The target is the phosphocarrier protein NPr.

Target sequence: MSVSKVLKIVNEKGLHARASARFVEVVEAHDARAEVEKDGMKVSGDSIMGLLMLAASRGTTIEVTTFGPEADKLSAALEALVADRFGEEM

Starting binder: PPRLTPAERRRIRREFLDRLGRQARAEYPDLSELFAAREGVDADEAADRMVAIVSNSLIDLLDLDSEEEKAEIRREVRPIFRAAREASQ

Predicted structure:
């Protein structure tokens, strides 16, 4: 079973190194995996290198698909993380 | 916000580079092909851009502002990608 959502990047720096690291931490905290896609490029949600290559800037969207026993929980956690600007003030 | 201490910078740098090395060894062939296709560039240009993206991201993460420190990051990142690329051949 998989869960797919389109998330809008709202933090000033977008999916940069700190944001990517926090994204990976959330993925690794769940019994699930994630794939993230932007502009035809699909990467693993546990790959900081992959996430950086997406170059997802503020105002753009990413498609996040989660799989596994906790796919629903991971999807909700990632949506909340992105909406919270990855915990950044800006 | 509090500035990173030297010890925090060393730890973050080490952890980032260790993860990068593992991920590059596992992912480089497929990821570089996808990146090159999306950017419309050849393999050599894709490699250069990927090094730059990762290096600039680590520089920002460590809050570095000296050109010497930035150059050190580039010198550490470039060999990781080169080794991963060579291993995939």
């Amino acid at each position: 079973m998989s869960v797919s959502k389109v998330l809008k990047i709202v933090n000033e720096k977008g999916l940069h190194a700190r944001a990517s690291a926090r994204f990976v931490e959330v993925v690794e905290a769940h019994d699930a995996r994630a794939e993230v896609e932007k502009d035809g490029m699909k990467v693993s949600g546990d790959s900081i290198m992959g996430l950086l290559m997406l170059a997802a800037s503020r105002g753009t969207t990413i498609e996040v698909t989660t799989f596994g026993p906790e796919a629903d929980k991971l999807s909700a956690a990632l949506e909340a993380l992105v909406a919270d600007r990855f915990g950044e003030e800006m | 916000p509090p500035r990173l201490t030297p010890a925090e910078r060393r730890r973050i740098r080490r952890e980032f580079l260790d993860r990068l090395g593992r991920q590059a060894r596992a992912e480089y062939p497929d990821l570089s092909e996808l990146f090159a296709a999306r950017e419309g560039v050849d393999a050599d240009e894709a490699a250069d851009r990927m090094v730059a993206i990762v290096s600039n991201s680590l520089i920002d993460l460590l809050d570095l502002d000296s050109e010497e420190e930035k150059a050190e990051i580039r010198r550490e990142v470039r060999p990781i990608f080169r080794a991963a690329r060579e291993a995939s051949q």

All structures here, and all verdicts on whether an edit strengthens, weakens or maintains binding, are computed rather than measured.

The first trial changes E to Y at position 27, in the binder's helix 1, and the predicted effect is negative. E27 hydrogen bonds to target S47 but sits near the like charge of D46. Tyrosine removes that repulsion, hydrogen bonds to D46 and rests against S44 and S47. However, the S47 hydrogen bond goes, and binder R38 stops packing against target L54. Those losses may outweigh the gains.

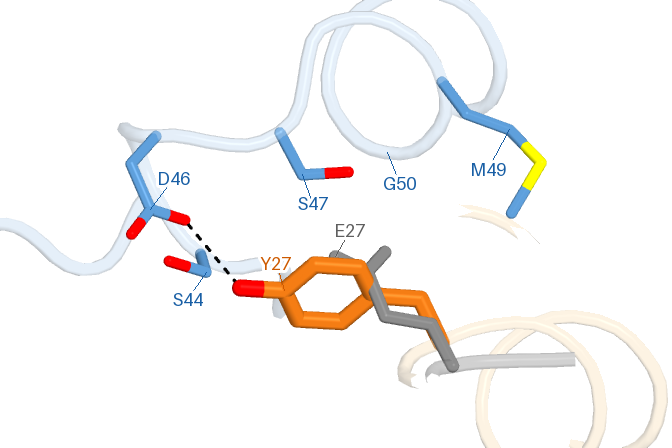
E to Y at position 27, with the old side chain gray, the new one orange, and target residues including S44, D46 and S47 blue. Here and below, any dashes link polar atoms that lie close in one sampled model; a bond that most other predictions lack is treated as absent in the text.

Next comes Q to N at position 23 in helix 1, which also has a negative predicted effect. Q23 hydrogen bonds to the backbone of target D46, I48 and M49. Asparagine touches S47 and M49 but keeps only the bond to I48, probably because it is one methylene shorter.

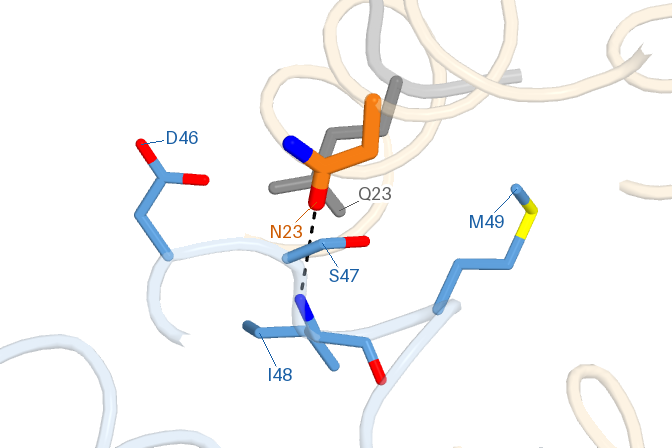
Q to N at position 23, beside target D46, S47, I48 and M49.

For M to L at position 50 in helix 2, the predicted effect is strongly negative. Binder M50 lies against target M53. With leucine, the binder cannot be placed reliably on the target, so there are no new contacts to compare. A shorter, branched side chain may fit poorly here despite being hydrophobic.

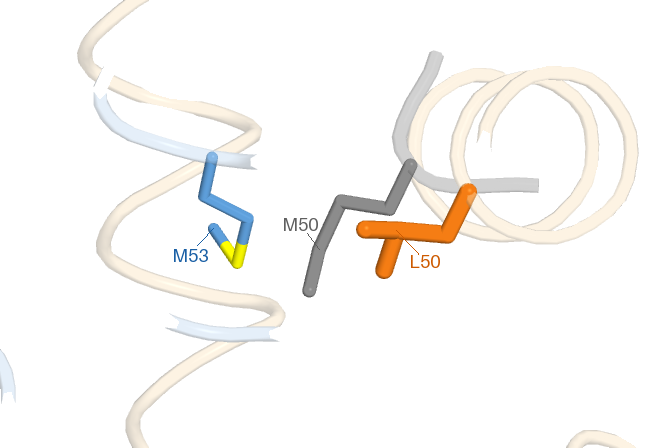
M to L at position 50, with target M53.

Changing R to W at position 38 in helix 1 gives a negative predicted effect. Although near the positive charge of target K38, the arginine contacts D39, M41 and L54 and hydrogen bonds to the backbone of M53 and L54. Tryptophan stays against D39 and M41 and bonds to the D39 backbone instead, which apparently does not make up for letting go of M53 and L54.

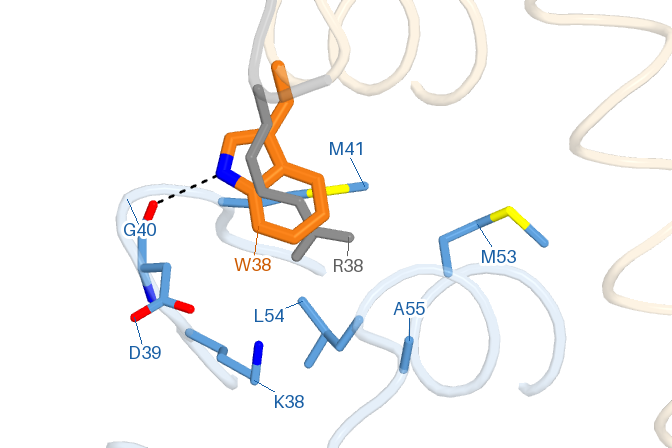
R to W at position 38, among target residues including D39, M41, M53 and L54.

Back in helix 2, M to W at position 50 has a strongly negative predicted effect. Methionine's contact with target M53 gives way to a complex too uncertain to interpret. Taken with leucine, this suggests that the site is sensitive to shape and that extra hydrophobic bulk is no substitute.

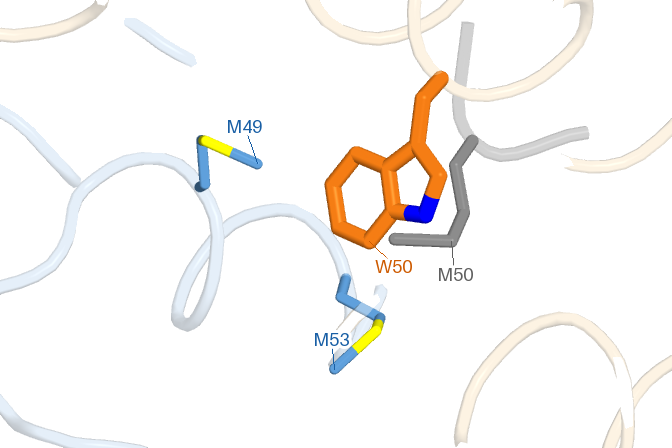
M to W at position 50, with target M49 and M53.

With Q to E at position 23, the predicted effect is strongly positive. Glutamate gives up glutamine's hydrogen bond to the target D46 backbone, keeps those to I48 and M49, and now packs against both residues as well as S47. I48 and M49 begin a target helix, where exposed backbone NH groups typically welcome a negative charge. That would explain the ranking: asparagine is short, glutamine reaches, and glutamate adds charge at the same reach. This variant replaces the starting binder as the working design.

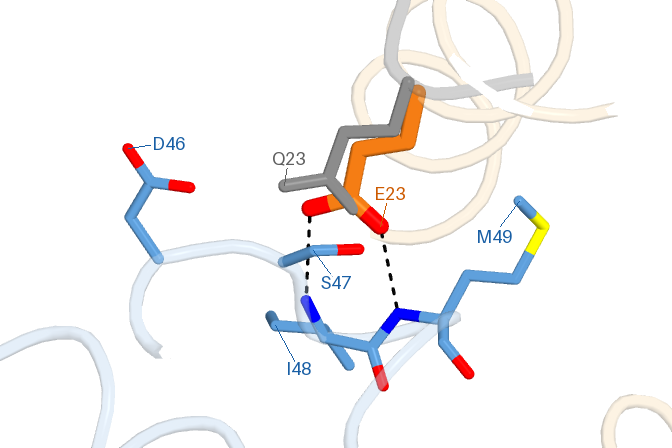
Q to E at position 23, next to target D46, S47, I48 and M49.

The following trial makes R to M at position 38, with a large negative predicted effect. Methionine retains only the contact with target M41, and binder L31 also loses touch with target G50. Like tryptophan, methionine lacks arginine's hydrogen bonds to the M53 and L54 backbone. It also offers no replacement bond, which may be why the cost is so high.

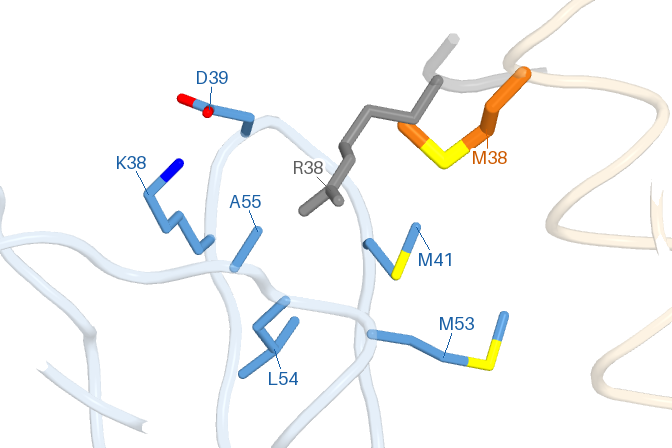
R to M at position 38, with target residues including D39, M41, M53 and L54.

Swapping L to Q at position 34 in helix 1 has a positive predicted effect. Leucine simply rests on target M41. Glutamine preserves that contact and adds a hydrogen bond to the backbone of K42, in a target strand, which is the likely source of the gain. Nearby, binder L31 trades contact with target M53 for V43. Q34 joins E23 in the working design.

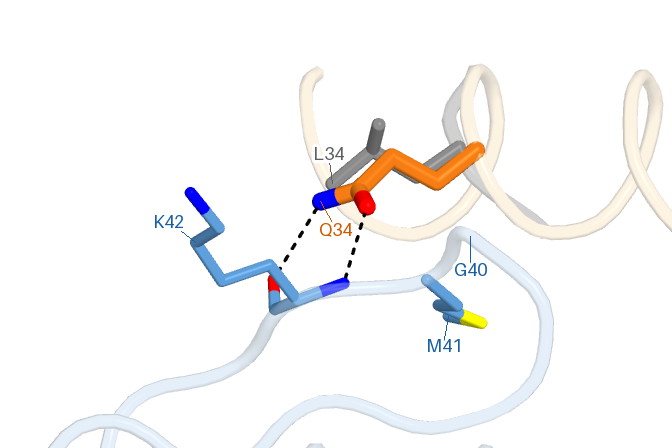
L to Q at position 34, alongside target G40, M41 and K42.

For S to I at position 57 in helix 2, the predicted effect is negative. In the working design, serine touches target L52. Isoleucine reaches both A17 and L52, but binder I53 loses its own contact with L52. The larger, branched side chain may be crowding its neighbor.

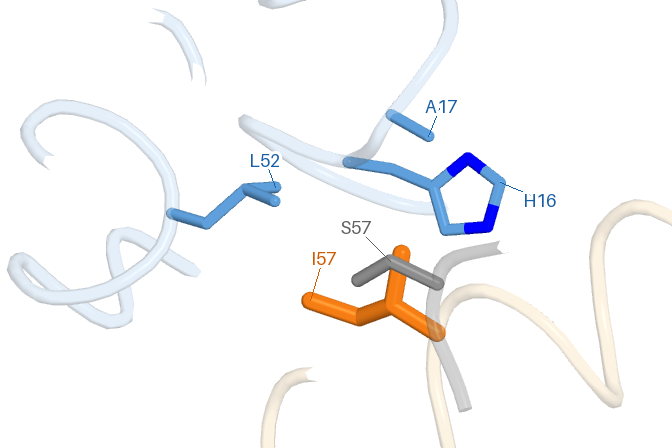
S to I at position 57, near target H16, A17 and L52.

The edit R to L at position 25 in helix 1 comes out neutral in the prediction. Neither residue makes a lasting contact with the target, so the lost charge probably matters little to the interface. The working design keeps R25.

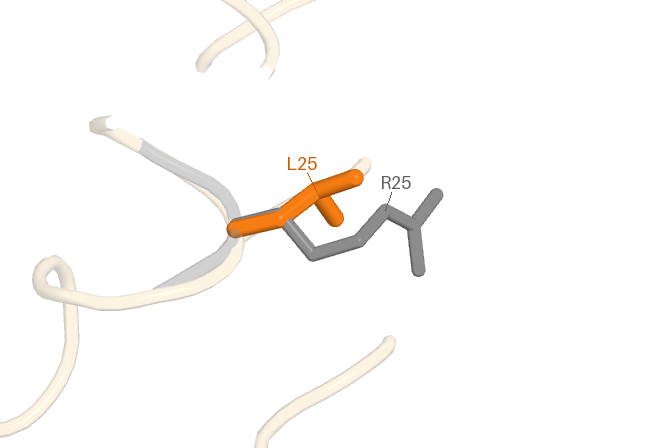
R to L at position 25, with no target residue near enough to show.

Changing D to Q at position 60 in helix 2 has essentially no predicted effect. Aspartate forms a salt bridge with K13 in a target loop, whereas glutamine only lies against it. The charge pair seems to contribute little, as is common for salt bridges open to water. D60 stays.

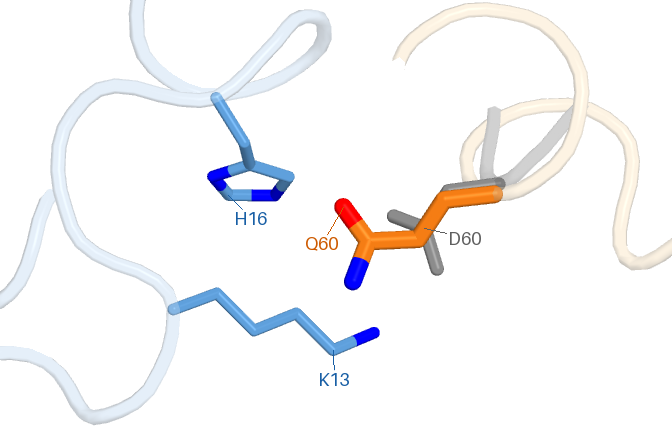
D to Q at position 60, with target K13 and H16.

With D to E at position 60, the predicted effect is again neutral. The longer acid keeps the salt bridge to target K13 and adds packing and a hydrogen bond with H16, while binder L31 loses contact with target M41. The extra interactions bring no clear benefit, and the edit is not carried forward.

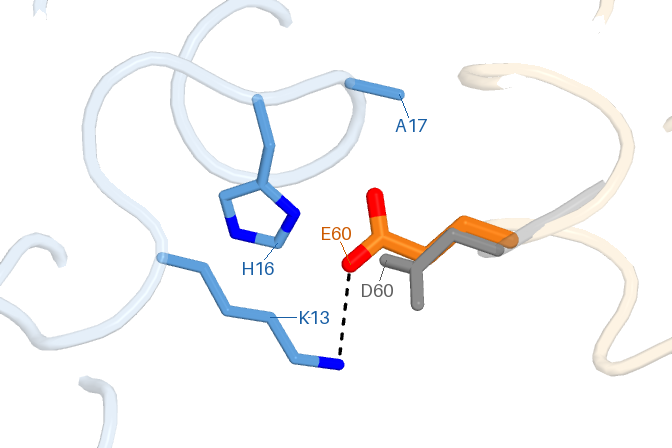
D to E at position 60, with target K13, H16 and A17.

In helix 1, L to M at position 20 leaves predicted binding about where it was. Leucine contacts target M49, and methionine extends this to I48, though the contact between binder L31 and target M41 again drops out. Either hydrophobic residue appears adequate, and L20 remains.

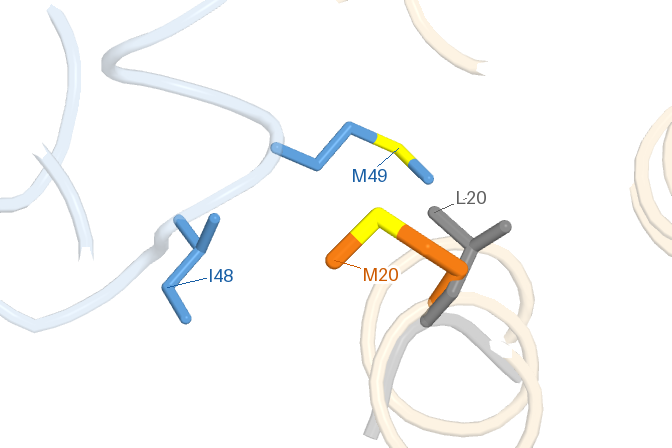
L to M at position 20, beside target I48 and M49.

The predicted effect of M to Q at position 50 is negative. Glutamine touches target M53 just as methionine does, so that contact alone does not explain the result. Plausibly its flexible chain fits where leucine and tryptophan do not, but its polar amide is a poorer partner for a target methionine.

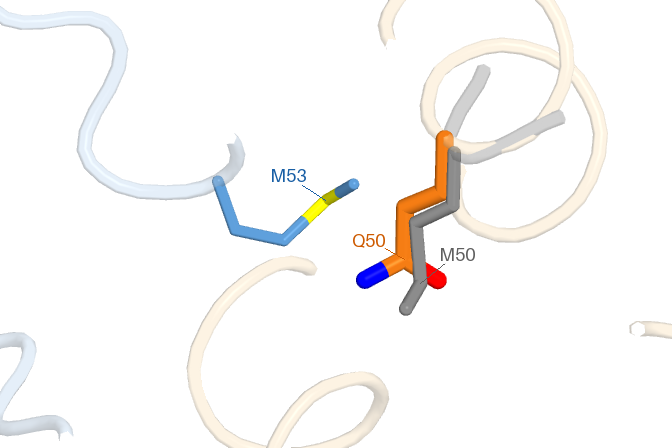
M to Q at position 50, next to target M53.

Making F to V at position 35 in helix 1 has a neutral predicted effect. Both side chains contact target M41 and M53, although with valine, binder L31 and R38 no longer touch M41. An aromatic ring seems unnecessary here, but the working design retains F35.

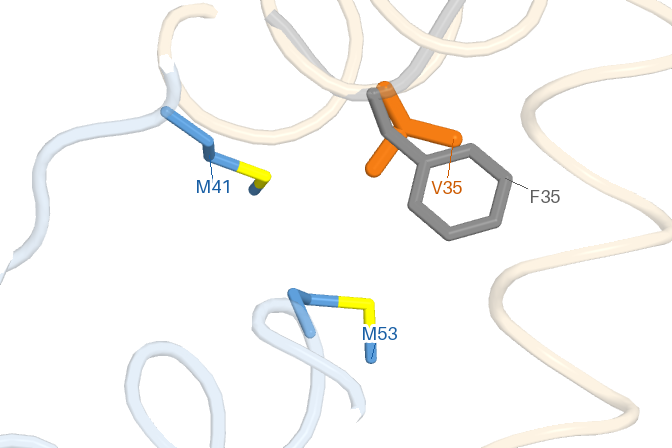
F to V at position 35, with target M41 and M53.

For S to A at position 57, the prediction shows no real change. Alanine sits against target L52 as serine does, so the hydroxyl looks dispensable. Together with the isoleucine result, this points to small size as what matters. S57 is kept.

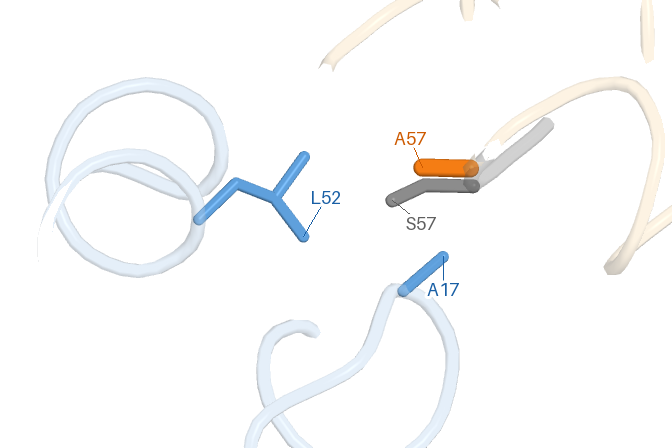
S to A at position 57, near target A17 and L52.

The best design overall carries Q to E at position 23 and L to Q at position 34. Its predicted binding is far better than that of the starting binder, and its interface is modelled with confidence.

Final sequence: PPRLTPAERRRIRREFLDRLGREARAEYPDLSEQFAAREGVDADEAADRMVAIVSNSLIDLLDLDSEEEKAEIRREVRPIFRAAREASQ

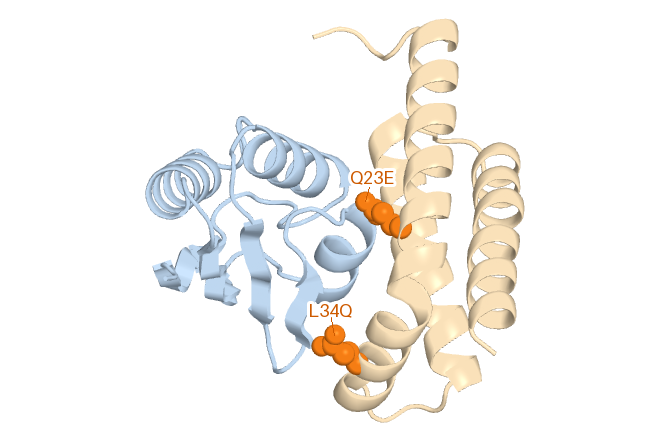
The whole final complex, with the target pale blue, the binder pale orange, and the side chains that differ from the start as orange spheres.

Against NPr, the predictions favor a binder that covers a methionine-rich surface and hydrogen bonds to the backbone around it. The preferred polar anchors all lie on binder helix 1: glutamate at 23 for the helix start at target I48 and M49, glutamine at 34 for the K42 backbone, and arginine at 38 for the M53 and L54 backbone.

In the model, binder L20, A24, L31, F35, M50, I53 and F81 supply the hydrophobic cover, mainly over target M41, M49, L52 and M53. Position 50 favors methionine over every alternative tried, while 20 also accepts methionine and 35 accepts valine. Position 57 does best with a small residue, 60 tolerates D, E or Q, and 25 takes R or L equally well. The predictions argue against shortening the side chain at 23, putting tyrosine at 27, exchanging R38 for a hydrophobic residue, placing a branched, bulky or polar residue at 50, and enlarging 57 to isoleucine.